The starting design is a 64-residue minibinder made of two helices joined by a loop, and its target is a CID domain-containing protein from Aspergillaceae.

Target sequence: MSSAVAELDNYLQSMLALKPPGVSGSKINSITSLCTANVQNESVLIQKIYTHFKKAPGTHKLGVLYVVDSVTRQWVEAARKAGQPSGSAAPDGTFAAGVNRVTELLPVLMTDIINNAPEDQKVRSRCDTHIISSNLHSVRGQAKGR

Starting binder: DSEREDRKFQLRMLINPIEFFIFLYKLVMEEDPANSERYRRIIEELEELLEEVKEIYRREFGNQ

Structure prediction before any mutation:
Amino acid sequence: MSSAVAELDNYLQSMLALKPPGVSGSKINSITSLCTANVQNESVLIQKIYTHFKKAPGTHKLGVLYVVDSVTRQWVEAARKAGQPSGSAAPDGTFAAGVNRVTELLPVLMTDIINNAPEDQKVRSRCDTHIISSNLHSVRGQAKGR
Amino acid sequence: DSEREDRKFQLRMLINPIEFFIFLYKLVMEEDPANSERYRRIIEELEELLEEVKEIYRREFGNQ
């Protein structure tokens, strides 16, 4: 496990000890700085955040969503400053590639957080079918025979 | 009460990321035209979600 990924995992695990919704500005800022300084590893850093999000309890997924938001805002600006167009053609290990990975994951993350939100977060029944509909163009249904 | 204030805070906190994600997809759509139709559909779903969250917030907590 690389030093950057191990340090990221430590920050993400520490956010689970916070009271719901698991948001800490200082931890989020630390994660953002770490990911930005290690953008050459963008694919494994984003993969770590994604797997952590999938495993996080519904009460703490909002905090992880704020990590995604903060890192992505920073990387969008860094890509613009470096003249790196975003999208599927972005070279691996660049800010633009990291931004593209986030755009590929966001529909899955939003569907997950809506479906697994606690009862008291109050968006569950109205929101999940629309995000699921936009995800139907992925091949998820083929794996399940849907 | 404190439960009501927690719910107000959580709804408020969801709005900002959704607004950013809409901006993000609009930005990427301009720079990656091969996927523009998929991005447009995601933007539409996010805009619907955003309006639903805002309406729940207004209905439960008024304008504040």

The binder's first helix lays Met13, Pro17, Phe20, Phe21, Leu24 and Tyr25 across a largely nonpolar target surface that includes Leu62, Leu65, Tyr66, Thr72, Leu106 and Met110. Near the turn, binder Glu31 and Asp32 hydrogen-bond to the target loop spanning Ser86 to Ser88. The second helix runs back past target Pro107, Ile114 and Val123.

Nothing here was measured in an experiment: the structures and all effects on binding are computed predictions. Each round tests one replacement against the baseline, the best design so far.

## Round 1: Met13

What happens when M13I puts a branched side chain into the first helix? The replacement is predicted to be deleterious. Methionine touches target Val23, Leu62 and Tyr66. Isoleucine keeps the latter two, along with the backbone hydrogen bond to Tyr66, but trades Val23 for Pro21, and the binder moves on the target. The shorter, stiffer side chain probably cannot follow this surface as methionine does, and Met13 stays.

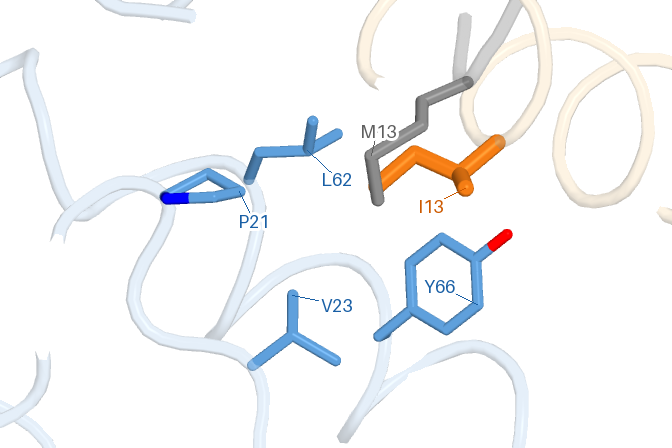
M13I is shown with target Pro21, Val23, Leu62 and Tyr66, with the old side chain gray, the new one orange and target residues blue, as in all the close-ups. Throughout, dashed lines are the polar contacts of just the one model drawn; the text follows the consensus of the predictions, so the two can differ.

## Round 2: Arg41

Does reversing a charge on the second helix, with R41E, matter? The predicted effect is neutral. Neither arginine nor glutamate makes lasting contact with the target, so the charge presumably has little to act on. Binder Glu52 loses touch with target Arg126 at no evident cost, and the baseline stands.

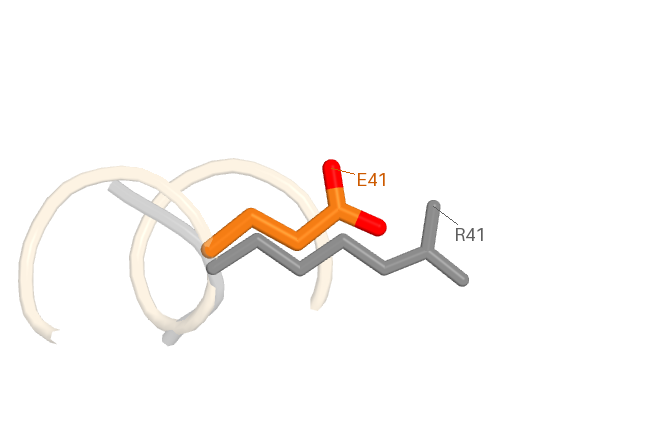
R41E is shown with the old binder laid onto the new pose and no target residue near enough to draw.

## Round 3: Glu52

How does an aromatic ring fare farther along that helix, in E52Y? The modelled interface holds about level. Glutamate already rests against target Arg126 and Cys127; tyrosine does the same and adds hydrogen bonding to their backbone, while binder Leu49 reaches target Ile132. The extra contacts bring no clear advantage, so Glu52 remains.

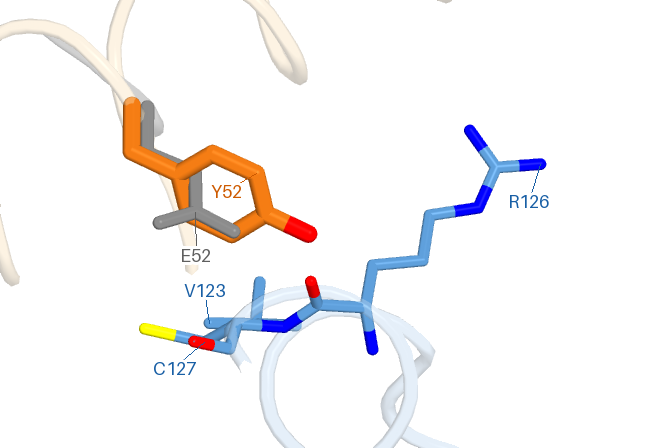
E52Y is shown beside target Val123, Arg126 and Cys127.

## Round 4: Phe9

What comes of F9R, which exchanges a ring for a positive charge early in the first helix? The modelled interface improves. Phenylalanine lies against target Pro21, whereas arginine finds no consistent partner. Binder Met13 now takes up Pro21, and binder Glu52 again lets go of target Arg126.

Arginine may suit a partly exposed position while leaving Pro21 to the methionine, though the contacts alone do not settle the cause. F9R enters the baseline.

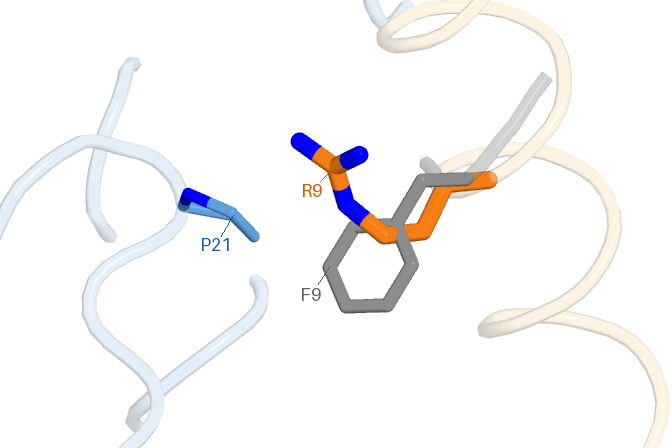
F9R is shown beside target Pro21.

## Round 5: Gln10

And if the next residue gains a ring, through Q10Y? This replacement is predicted to be beneficial. Glutamine sits against target Leu62 and Gln121, and tyrosine keeps the same partners. A plausible reading is that its broad ring covers the leucine better, while its hydroxyl suits the polar surroundings. The baseline now carries both F9R and Q10Y.

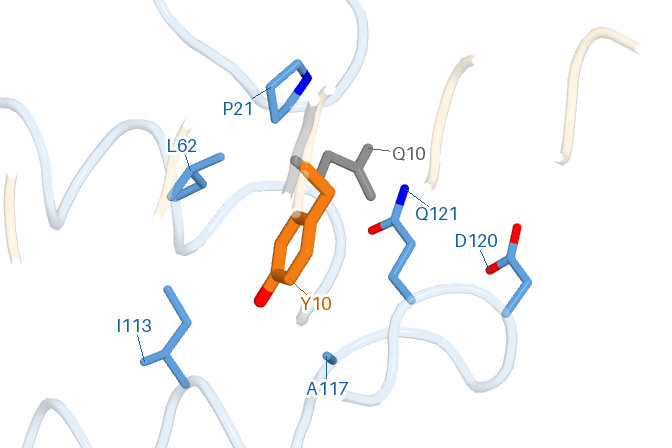
Q10Y is shown among target Pro21, Leu62, Ile113, Ala117, Asp120 and Gln121.

## Round 6: Asn35

What does a lysine do in the connecting loop, with N35K? It is predicted to be neutral. Asparagine's hydrogen bond to target Ser88 gives way to a salt bridge with target Glu104. Binder Val28 also gains target Thr103, while binder Glu31 loses its bond to the backbone of target Ser86. The gains and losses seem to cancel, and Asn35 is kept.

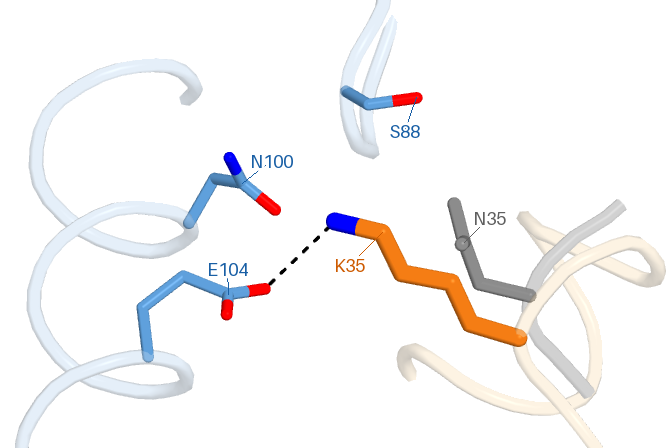
N35K is shown with target Ser88, Asn100 and Glu104.

## Round 7: Leu14

Is a lysine at home in the first helix, as L14K? The modelled interface deteriorates sharply. In the baseline, leucine only grazes target Leu62, Leu65, Ile114 and Val123. Lysine instead hydrogen-bonds to the backbone of target Pro118, and the binder settles differently. Binder Arg7 loses its bonds to the backbone of target Asp120 and Lys122, and new bonds from binder Tyr10 and Asn16 do not make up for the disruption.

The likely trouble is a charge placed among nonpolar side chains, where it is costly to shed water. Even light contacts can mark a demanding position, and Leu14 stays.

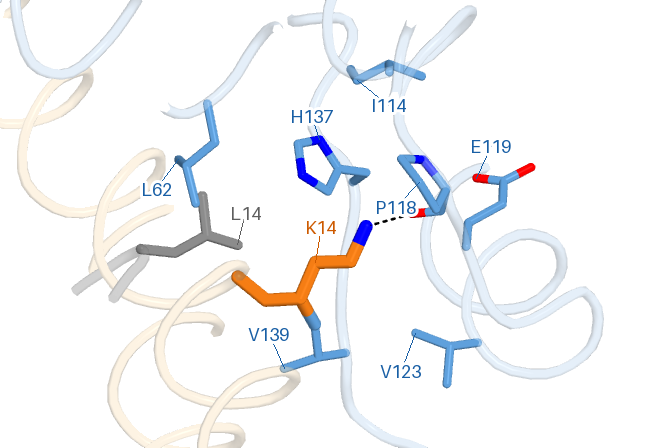
L14K is shown with target Leu62, Ile114, Pro118, Glu119, Val123, His137 and Val139.

## Round 8: Leu49

How is a charge received when L49D places one in the second helix? The prediction is essentially unchanged. Aspartate lies against target Ile114 just as leucine does, although the binder repositions. An acid is an unlikely partner for isoleucine, so the tolerance suggests that this contact is partly exposed or contributes little. The baseline keeps leucine.

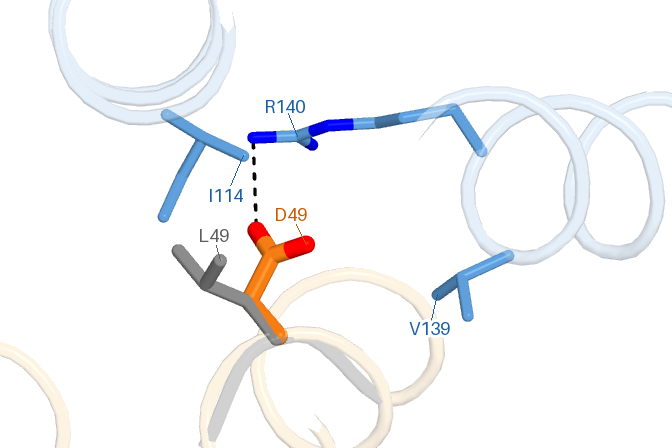
L49D is shown with target Ile114, Val139 and Arg140, the old binder laid onto the new pose.

## Round 9: Glu48

Does shortening the neighbouring acid, with E48D, make a difference? The modelled interface neither improves nor deteriorates. Neither side chain engages the target persistently, which probably explains the indifference. Binder Leu14 comes into firmer contact with target Leu62, but the replacement is not adopted.

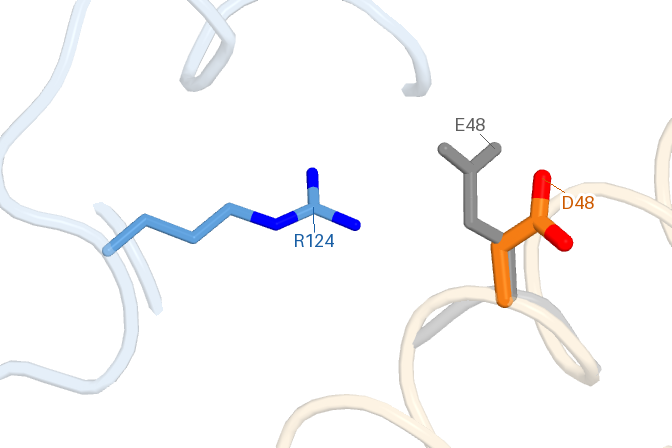
E48D is shown near target Arg124.

## Round 10: Leu24

What does greater bulk do in the first helix, with L24F? The outcome is predicted to be neutral. Leucine meets target Thr72 and Thr103, and phenylalanine extends that reach to Val76, Val99 and Val102. Other contacts rearrange: binder Phe21 trades target Met110 for Val68, binder Met13 loses target Leu62, and binder Asn16 loses its hydrogen bond to target Arg73. The ring seems to fit at its neighbours' expense, and Leu24 remains.

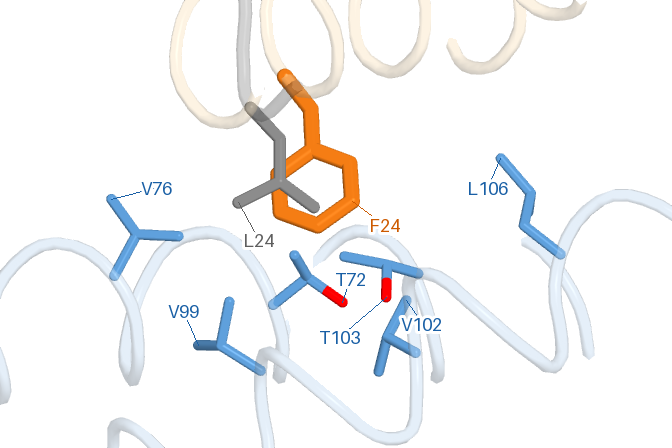
L24F is shown among target Thr72, Val76, Val99, Val102, Thr103 and Leu106.

## Round 11: Glu3

What follows when E3N removes a charge near the binder's amino terminus? The modelled interface stays much as it is. Glutamate sits close to target Asp120, like charge beside like charge, whereas asparagine only brushes it. Any repulsion is probably weak at this end of the helix, or its relief is offset by the looser contact. The baseline is unchanged.

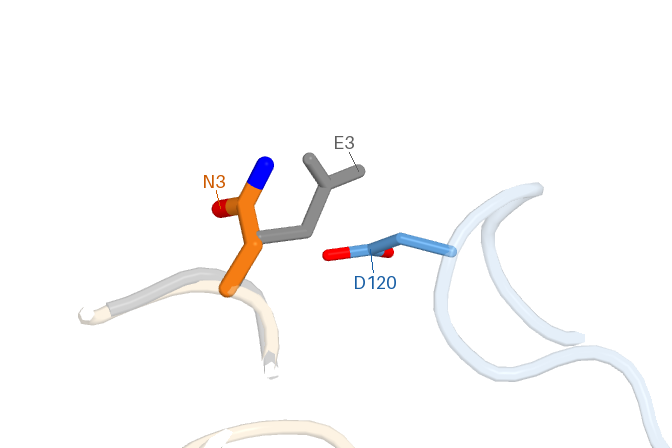
E3N is shown beside target Asp120.

## Round 12: Leu49 again

Does side-chain shape matter in the second helix, with L49I? Here the predicted effect is neutral. Isoleucine preserves leucine's contact with target Ile114. Together with the aspartate result, this suggests a position that asks little of either shape or polarity. Leucine is retained.

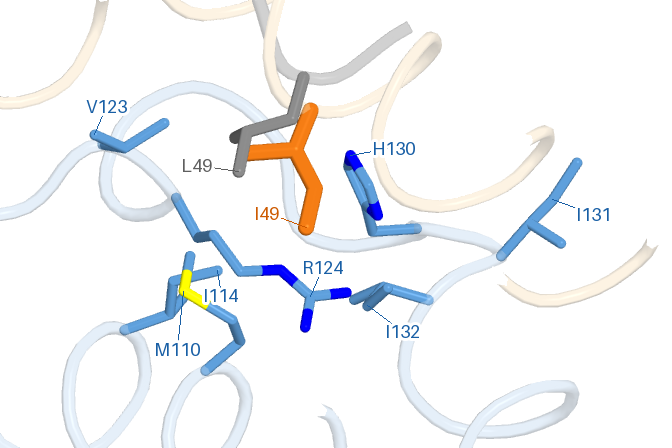
L49I is shown with target Met110, Ile114, Val123, Arg124, His130, Ile131 and Ile132.

## Round 13: Asp32

How does the loop respond to the smaller, uncharged side chain of D32S? No clear change is predicted. Aspartate rests on target Gly87 and hydrogen-bonds to Ser88, while serine hardly reaches either, and binder Asn35 loses its own bond to Ser88. Meanwhile binder Arg38 forms a salt bridge with target Glu104, and binder Leu14 and Val28 gain contacts. These may compensate, but with no net gain Asp32 stays.

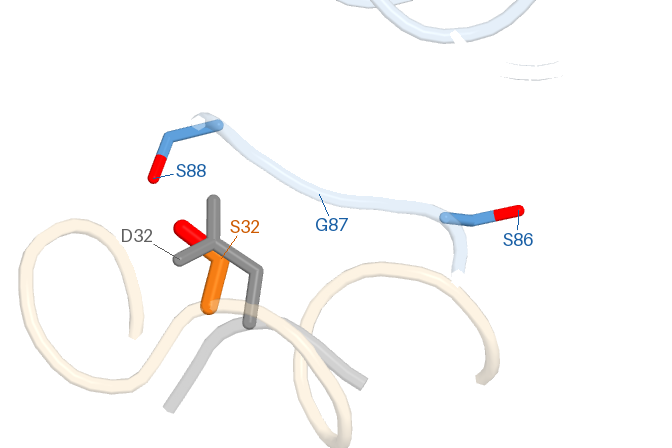
D32S is shown beside target Ser86, Gly87 and Ser88.

## Round 14: Phe20

What is the effect of adding just a hydroxyl, through F20Y in the first helix? The modelled interface deteriorates. Phenylalanine lies against target Thr72 and Arg73; tyrosine keeps Arg73 but leaves Thr72 for Asp69, and the binder is displaced. Binder Met13 loses target Leu62, and binder Asn16 no longer bonds to target Arg73. The hydroxyl may be hard to accommodate where the plain ring sits, so Phe20 is kept.

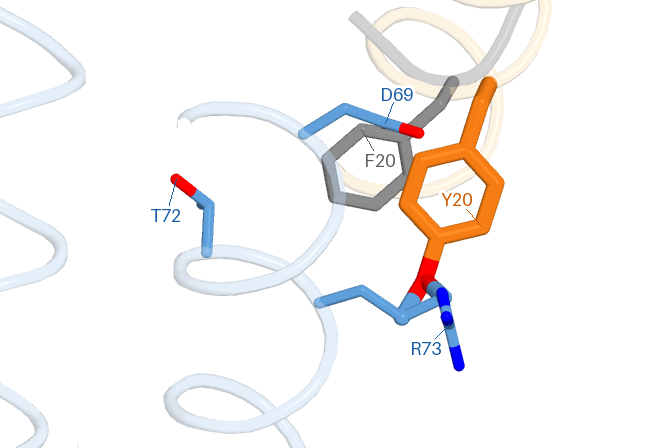
F20Y is shown with target Asp69, Thr72 and Arg73.

## Round 15: Glu48 again

Does a nonpolar side chain change matters in the second helix, as E48M? This replacement is predicted to be neutral. Methionine, like glutamate and aspartate, forms no lasting contact with the target. The position appears to lie outside the working interface, and glutamate remains.

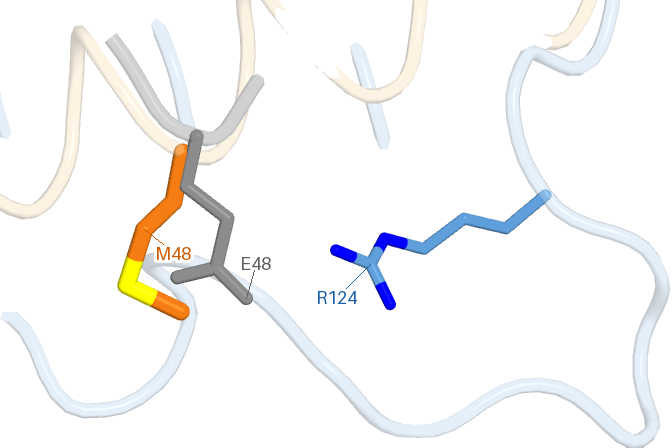
E48M is shown near target Arg124.

## Round 16: Arg7

What happens when R7N puts a short amide near the start of the first helix? The predicted effect is deleterious. Arginine hydrogen-bonds to the backbone of target Asp120 and Lys122. Asparagine keeps Asp120 and engages both the backbone and side chain of Gln121, but loses Lys122; binder Tyr10 also picks up target Pro118. Arginine's reach and positive charge probably suit the carbonyls of this loop better, despite the new contacts. Arg7 stays.

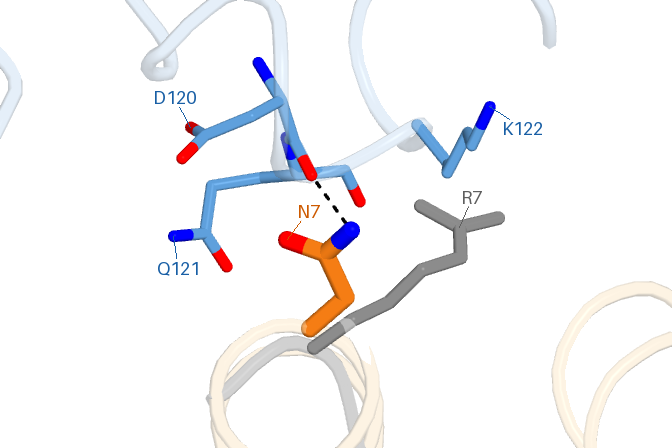
R7N is shown with target Asp120, Gln121 and Lys122.

## Round 17: Phe21

How does the middle of the first helix take a smaller nonpolar residue, in F21V? The modelled interface deteriorates. Phenylalanine spans target Leu65, Leu106 and Met110, but valine no longer reaches Leu65. The binder shifts, making some new contacts while losing those of Met13, Asn16 and Glu31 with target Leu62, Arg73 and the Ser86 backbone, respectively. Valine probably leaves this nonpolar hollow underfilled, and Phe21 is retained.

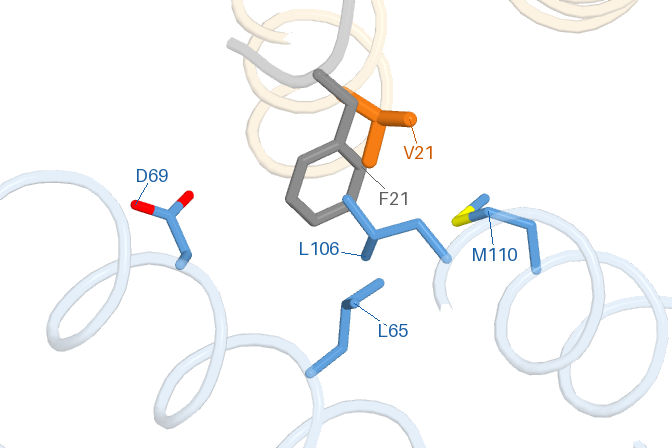
F21V is shown with target Leu65, Asp69, Leu106 and Met110.

## What the target asks of a binder

The best design is the baseline established in round 5, carrying F9R and Q10Y. Its interface is modelled with confidence and is predicted to be much better than that of the starting design.

Final binder: DSEREDRKRYLRMLINPIEFFIFLYKLVMEEDPANSERYRRIIEELEELLEEVKEIYRREFGNQ

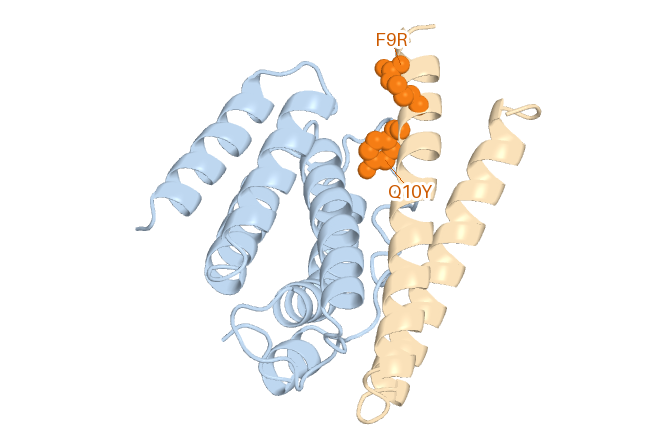
The final complex is shown with the target pale blue, the binder pale orange and the side chains that differ from the start as orange spheres.

The predictions favor a well-fitted nonpolar face on the binder's first helix: flexible Met13 against target Val23, Leu62 and Tyr66, nonpolar Leu14 beside it, Phe20 against target Thr72 and Arg73, and a large ring at position 21 among target Leu65, Leu106 and Met110. Position 24 accepts leucine or phenylalanine. Earlier in the helix, they favor Arg7 reaching the backbone of target Asp120 and Lys122, Tyr10 over target Leu62, and arginine rather than phenylalanine at position 9.

The positions tested in the binder's loop and second helix are more permissive, and fresh hydrogen bonds or salt bridges there bring no clear predicted gain. The changes to avoid, on these predictions, lie in the first helix: lysine at 14 above all, then isoleucine at 13, an added hydroxyl at 20, and shorter side chains at 7 or 21.